# Mutating a nanobody against an ABM domain-containing protein

The target is an ABM domain-containing protein from Sphingomonadales: MISTIVRFKLAPGETHEEALEEIKKTIPIYQAAAPALIRKAIHLDAEAGVGRSIYLWADRASAEAFFARASEMIKAKTGHAPDVEYLDCDIVVDNQSGDVIFN

The starting nanobody, numbered sequentially along its chain: EVQLQESGGGLVQAGGSLRLSCAASGSSSKLIVMGWYRQAPGKQREVVAVINDEGNPYYVDSVKGRFTISRDNAKNTVYLQMNSLKPEDTAVYYCNVLKEDDWGATEWGKGTLVTVSS

Structure prediction before any mutation:
């Protein structure tokens, strides 16, 4: 398993509600990335003008393929590749399932 | 701008089957996700099924094993085979797509009515 963290900026003056509505349009992308994408959490801080997405992936290859494709699209639109941090998951504790996963 | 045309809705008895189709036109970029949503009277629109351009599907739990989503990438068309229909499946079914070059740009179809009678 591997985690990824993506940090992004909101549009200038964009409200929490406006940013949330735009992000909701992307939900099907992440639904159709199952089962390789295990979980995604999206955090918005409209006061600071930033957001963070935290992903849990079954494997690194799937995460790399996803962000290679996403990075090309973002670079074409904005001129800059997104900042994606990759973190190997040594242990996952899931209290909802009661599982502990050692990688 | 993408234009969406849903078809295949109608009236069917409980236990029956319908096949929905949605053709997307007017997009110069690849459609990375295509999907079906539904809205029953007085309820919020909900996801039914989505499928990515690699053919990987997602289903809401209430339709798993009964509905099958598929797509034809060459025709930019998504299908929903609905089997073992229940009165609770009665809704307007909407098609939606996401473009590769703009993940925030989505378009909705006008919808097709599915009525399941007991």
């Amino acid at each position: 398993m591997i985690s990824t963290i993506v940090r992004f900026k909101l549009a200038p003056g964009e409200t929490h509600e406006e940013a949330l509505e735009e992000i909701k349009k992307t939900i099907p992308i992440y639904q159709a990335a199952a089962p390789a994408l295990i979980r995604k959490a999206i955090h918005l801080d409209a006061e600071a003008g930033v957001g963070r997405s935290i992903y849990l992936w079954a494997d690194r290859a799937s995460a790399e393929a996803f962000f290679a494709r996403a990075s090309e699209m973002i670079k074409a639109k904005t001129g800059h590749a997104p900042d994606v941090e990759y973190l190997d998951c040594d242990i996952v504790v899931d209290n909802q399932s009661g599982d502990v996963i050692f990688n | 701008e993408v234009q969406l045309q849903e078809s295949g809705g109608g009236l069917v008895q409980a236990g029956g089957s319908l096949r929905l189709s949605c053709a997307a036109s007017g997009s110069s970029s690849k459609l990375i996700v295509m999907g079906w949503y539904r809205q029953a009277p007085g309820k919020q629109r909900e996801v039914v099924a989505v499928i990515n351009d690699e053919g990987n599907p997602y289903y809401v739990d209430s339709v798993k094993g009964r509905f099958t989503i598929s797509r034809d990438n060459a025709k930019n068309t998504v299908y929903l085979q609905m089997n073992s229909l229940k009165p609770e499946d009665t809704a307007v079914y909407y098609c939606n797509v996401l473009k590769e070059d703009d993940w925030g740009a989505t378009e909705w179809g006008k919808g097709t009515l599915v009525t399941v009678s007991s």

All structures and outcomes below were computed, and none was measured in the laboratory.

## Step 1: N52Q

N52Q gave a large predicted loss. In CDR2, Asn52 had rested against target Ala32 and hydrogen-bonded to its backbone. Glutamine carries the same amide one carbon farther out, and the variant could not be placed reliably on the target.

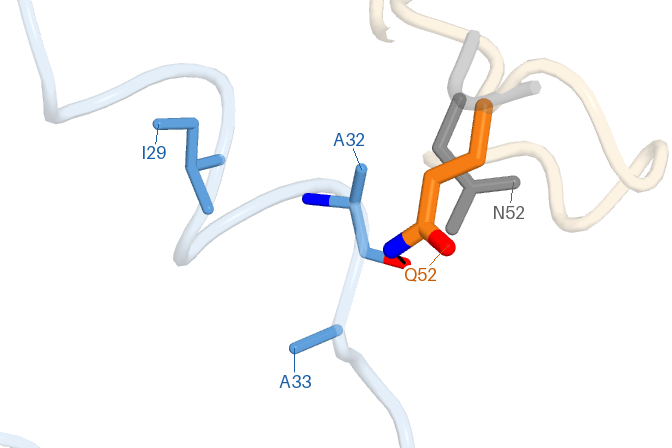
N52Q beside target Ile29, Ala32 and Ala33, with the old side chain gray, the new one orange and target residues blue, as in all close-ups. These views use one predicted model apiece and draw its polar contacts as dashes; the discussion ignores those that don't recur across predictions.

## Step 2: V50W

Predicted affinity fell sharply with V50W. Val50, also in CDR2, had made a nonpolar contact with target Pro28. No dependable binding pose emerged with tryptophan, whose double ring may be too big for that space.

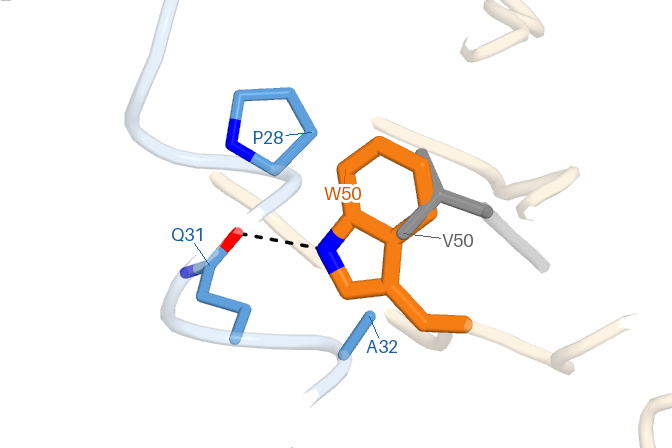
V50W near target Pro28, Gln31 and Ala32.

## Step 3: D53N

D53N was computed to be unfavorable. Removing this CDR2 charge ended a salt bridge to target Arg69, and Asn53 found no stable partner. The nanobody shifted, gaining framework contacts with target Glu17, Glu21 and Lys25, but its Asn52 and Tyr58 lost hold of target Ala32 and Gln31.

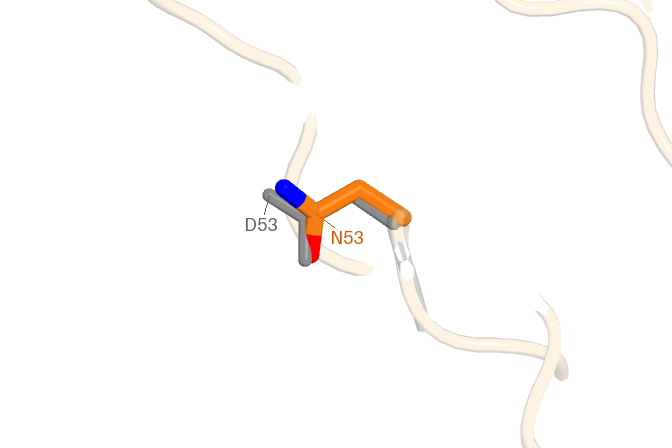
D53N, with the old binder laid onto the new pose and no target residue close enough to draw.

## Step 4: V33M

V33M was expected to hurt substantially. Val33 in CDR1 had nestled against target Pro28 and Ile29. Methionine is also nonpolar, but longer and more flexible, and it left the pose uncertain.

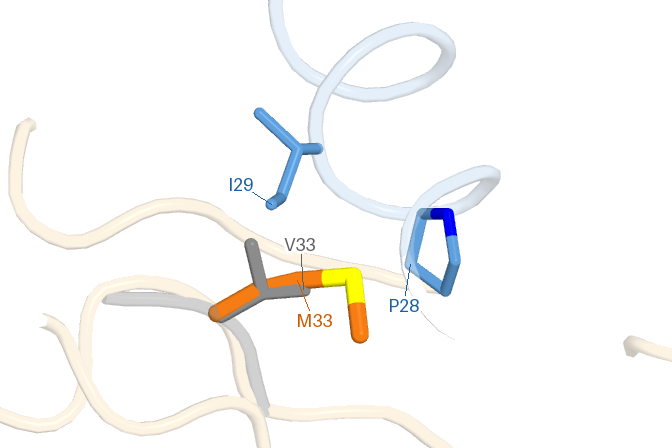
V33M laid onto the earlier design's pose, near target Pro28 and Ile29.

## Step 5: V33S

V33S also produced a large predicted loss, with no trustworthy pose. Small, polar serine offers little surface to target Pro28 and Ile29. Taken with the methionine result, this suggested that the position needs both valine's hydrophobicity and its compact shape.

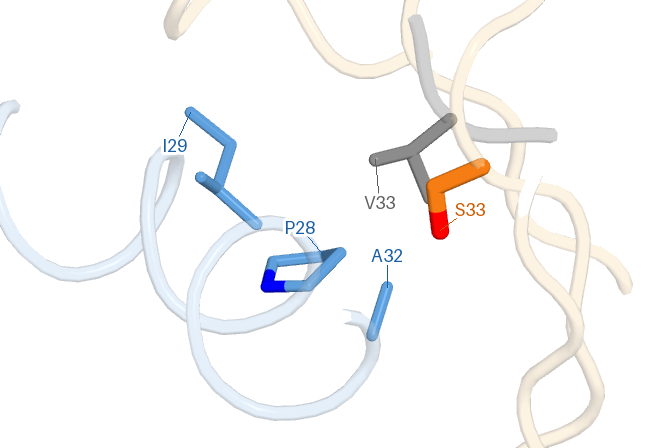
V33S near target Pro28, Ile29 and Ala32.

## Step 6: V50H

V50H was computed to be strongly unfavorable. The valine that met target Pro28 became a polar ring, and the binding mode was unresolved. Histidine and tryptophan are both larger than valine, so limited room was a plausible common cause.

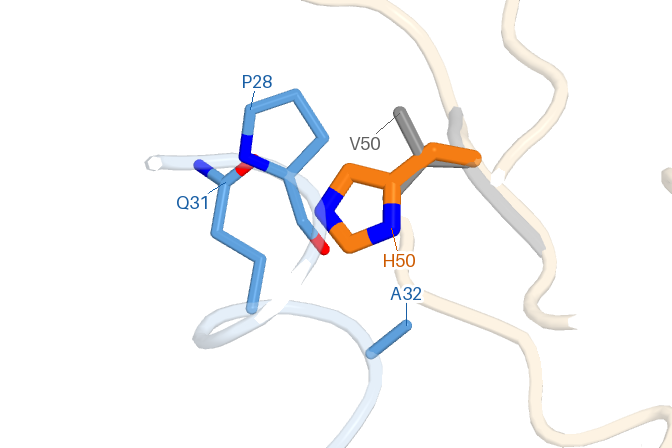
V50H laid onto the earlier design's pose, near target Pro28, Gln31 and Ala32.

## Step 7: Y58H

With Y58H, predicted affinity fell. Tyr58 in CDR2 had lain against target Gln31. Histidine's smaller, more polar ring may cover that residue less well, though the pose was too uncertain to show this.

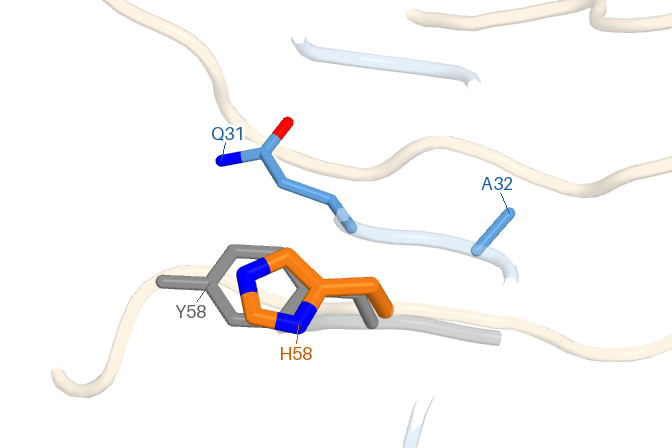
Y58H near target Gln31 and Ala32.

## Step 8: N56L

N56L brought a large predicted loss. Asn56 in CDR2 had hydrogen-bonded to the backbone of target Ala32 and Ala34, where a helix gives way to a loop. Leucine is similar in size but its side chain cannot form those bonds, which probably explained the lack of a convincing pose.

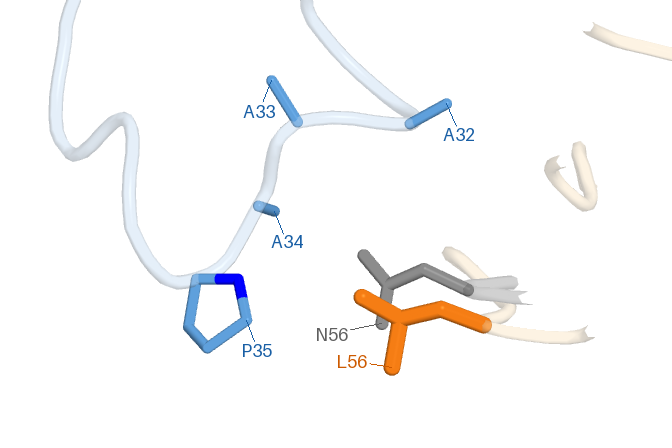
N56L near target Ala32, Ala33, Ala34 and Pro35.

## Step 9: W103R

W103R was expected to hurt. Trp103 in CDR3 had covered a nonpolar patch formed by target Ile29, Ala70 and Met73, whereas arginine only grazed target Glu14, Glu22, Lys25 and Lys77. The binder's Glu100 and Asp102 also lost their salt bridges to target Arg69 and Lys77. A new backbone hydrogen bond between binder Asp101 and target Lys77 apparently could not compensate.

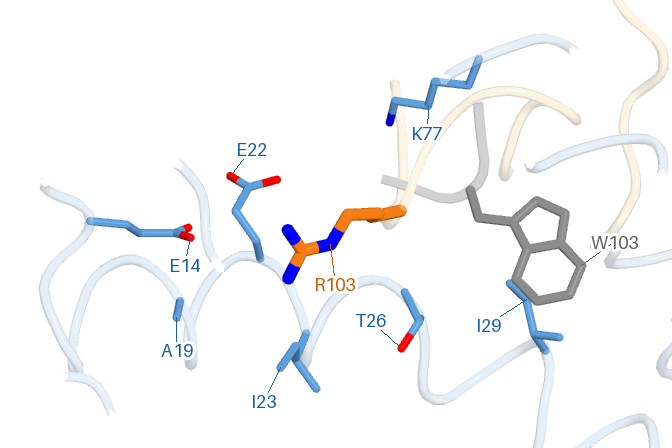
W103R among target Glu14, Ala19, Glu22, Ile23, Thr26, Ile29 and Lys77.

## Step 10: E100D

E100D resulted in a predicted loss. Glu100 in CDR3 had formed a salt bridge with target Arg69. Aspartate keeps the charge on a shorter side chain, but in this design it yielded no reliable pose, leaving the cause unclear.

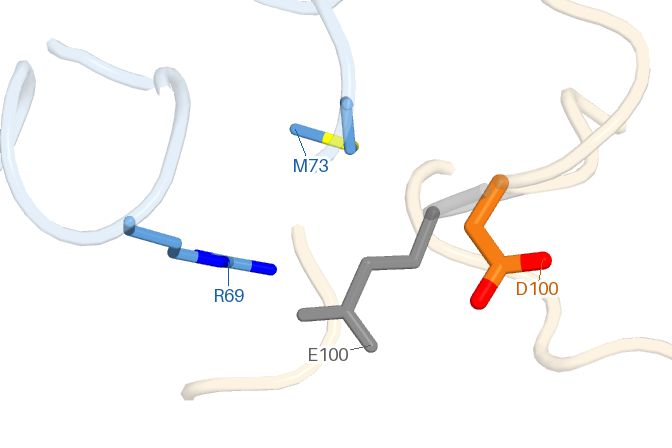
E100D near target Arg69 and Met73.

## Step 11: G104T

G104T was computed to be favorable, and the variant replaced the starting design as the current lead. Gly104 in CDR3 had skimmed target Glu22 and Lys25, and threonine added only faint contacts with target Thr26 and Lys77. Elsewhere, binder Ile32 came to rest against target Arg69, and binder Lys30 no longer sat near that like charge. The benefit may therefore have been indirect, perhaps through a stiffer loop.

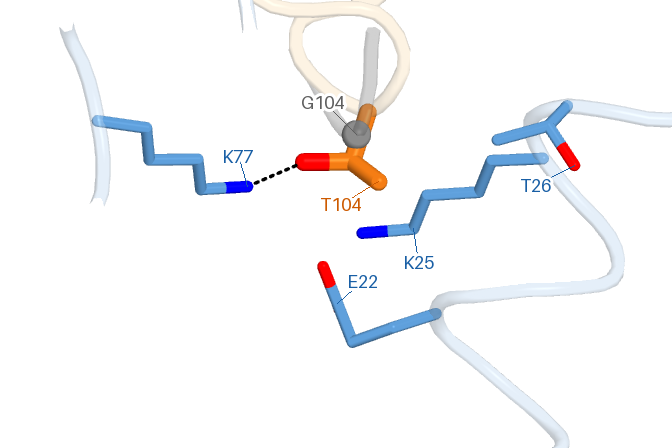
G104T near target Glu22, Lys25, Thr26 and Lys77.

## Step 12: L98W

L98W left predicted affinity essentially unchanged. Tryptophan kept this CDR3 leucine's contacts with target Pro28 and Ile29 and added a hydrogen bond to the backbone of target Lys25, while binder Thr104 settled against target Thr26. The contacts did not reveal why these additions brought no gain, and the current lead kept Leu98.

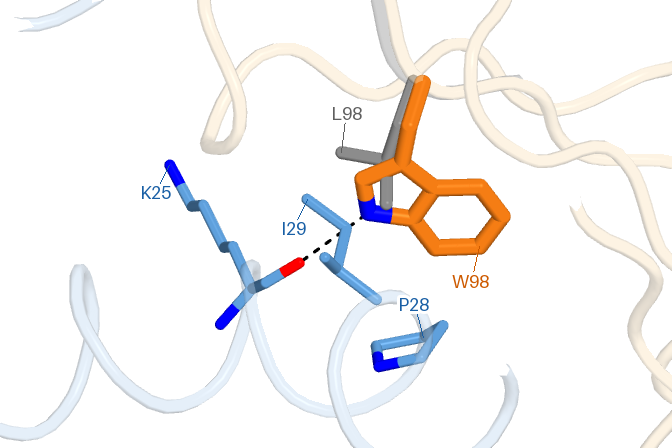
L98W near target Lys25, Pro28 and Ile29.

## Step 13: Y58R

Y58R was expected to hurt badly. The ring that had leaned on target Gln31 became a flexible, positively charged chain, and no credible pose was found. As with histidine, losing tyrosine's broad face may have been the problem.

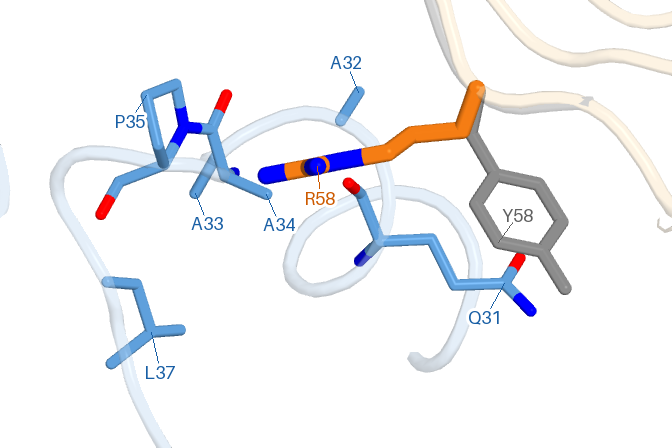
Y58R laid onto the earlier design's pose, near target Gln31, Ala32, Ala33, Ala34, Pro35 and Leu37.

## Step 14: I32F

Predicted affinity rose with I32F, which joined G104T in the current lead. This CDR1 position touched target Ile29 and Arg69 both before and after. An aromatic ring can present a nonpolar surface to isoleucine while lying flat against arginine, so the gain plausibly came from a better fit to the same partners.

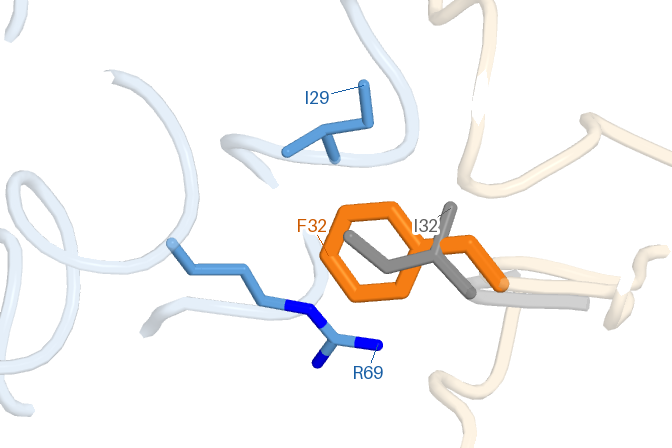
I32F beside target Ile29 and Arg69.

## Step 15: Y58I

Y58I was computed to be strongly unfavorable, and its pose could not be established. Isoleucine is nonpolar but has neither ring nor hydroxyl. After histidine and arginine, this suggested that the surface at target Gln31 suits tyrosine's particular size and shape.

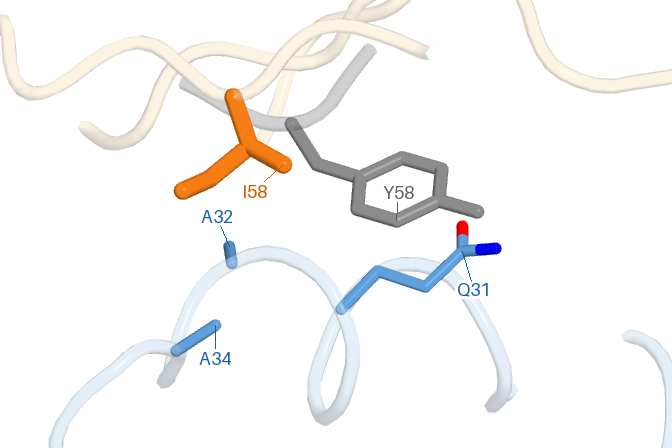
Y58I near target Gln31, Ala32 and Ala34.

## Step 16: E100D

E100D, now made alongside Phe32 and Thr104, gave a predicted gain and was carried forward. Asp100 kept the salt bridge to target Arg69. The contacts alone did not explain the reversal from step 10, although the two intervening mutations may have positioned the loops so that a shorter acid fitted well. A mutation's effect can depend on the design that receives it.

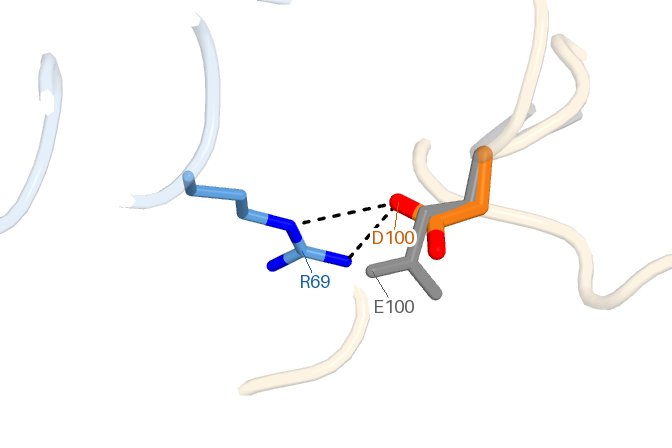
E100D beside target Arg69.

## Step 17: D53N

In the current lead, D53N caused a steep fall in predicted affinity. The salt bridge to target Arg69 dwindled to a glancing contact. Binder Val50 traded target Pro28 for Ala32, and binder Thr106 lost target Lys25, although binder Asp102 gained a backbone hydrogen bond with target Lys77. Both tests of this mutation pointed to a need for negative charge at position 53.

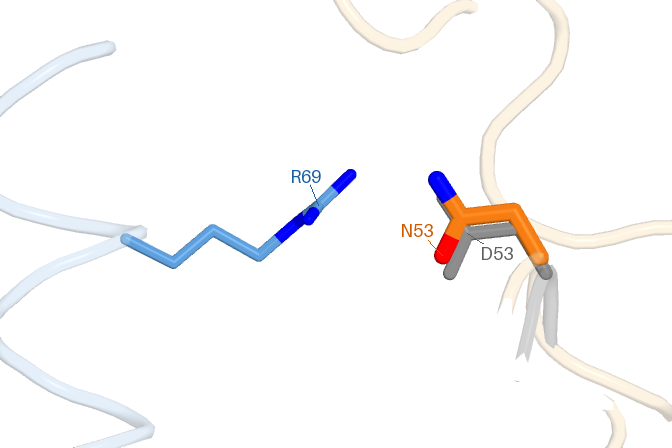
D53N beside target Arg69.

## Step 18: N52Q

N52Q was again computed to be strongly unfavorable. This time glutamine retained both the contact with target Ala32 and the backbone hydrogen bond. However, binder Val50 and Thr106 lost target Pro28 and Lys25, while binder Val33 met target Ala32 and binder Val47 and Val50 met target Gln31. The longer side chain may have preserved its own bond by displacing its neighbors.

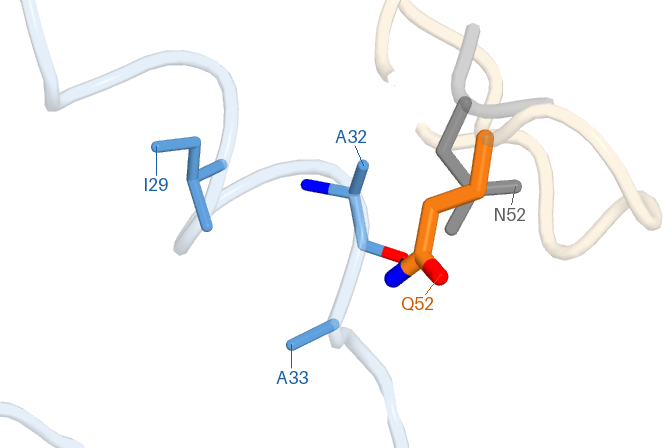
N52Q near target Ile29, Ala32 and Ala33.

## Step 19: F32Y

F32Y was computed to be neutral. Tyrosine touched target Ile29 and Arg69 just as phenylalanine had, and its hydroxyl gained no new partner, suggesting that the ring was what mattered. The current lead kept Phe32.

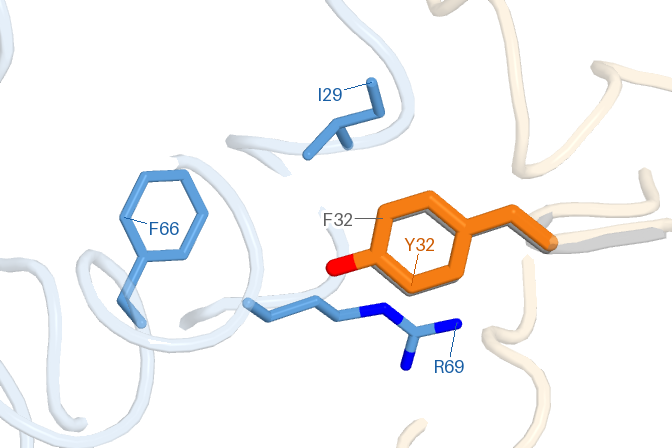
F32Y near target Ile29, Phe66 and Arg69.

## The final design and what this target wants

The best design carried I32F/E100D/G104T. Its modelled interface was confident, and its predicted affinity was far above that of the starting nanobody.

Final sequence: EVQLQESGGGLVQAGGSLRLSCAASGSSSKLFVMGWYRQAPGKQREVVAVINDEGNPYYVDSVKGRFTISRDNAKNTVYLQMNSLKPEDTAVYYCNVLKDDDWTATEWGKGTLVTVSS

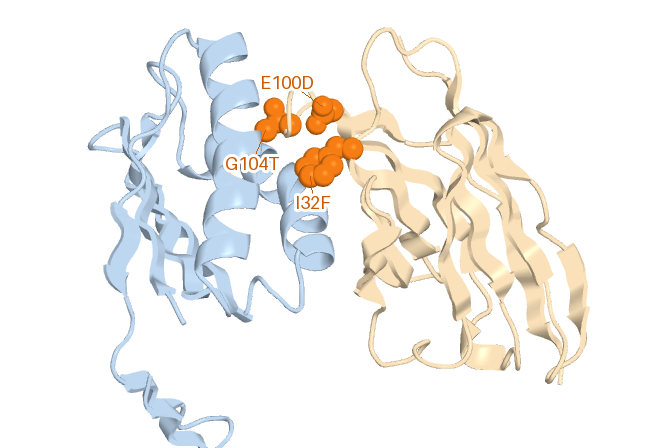
The final complex, with the target pale blue, the binder pale orange and the side chains that differ from the start as orange spheres.

The predictions favored nonpolar coverage of the target's helices, centered on Pro28 and Ile29. On the binder, this meant compact valines at 33 and 50, leucine or tryptophan at 98, and phenylalanine or tyrosine at 32. Binder Trp103 spanned target Ile29, Phe66, Arg69, Ala70 and Met73 in the final model.

They also favored acids facing the target's positive charges: binder Asp53 and Asp100 at Arg69, with aspartate preferred to glutamate at 100 only once Phe32 and Thr104 were present. Binder Asp102 paired with target Lys77, though it was never mutated. Near target Gln31 to Ala34, the preferred binder residues were short asparagines at 52 and 56 for backbone hydrogen bonds, and tyrosine at 58. At the interface's edge, threonine was preferred to glycine at binder position 104.

The mutations predicted to hurt, and so best avoided, were those that enlarged binder position 33, 50 or 52, put serine at 33, removed the charge at 53 or the amide at 56, replaced Tyr58, or put arginine in place of Trp103.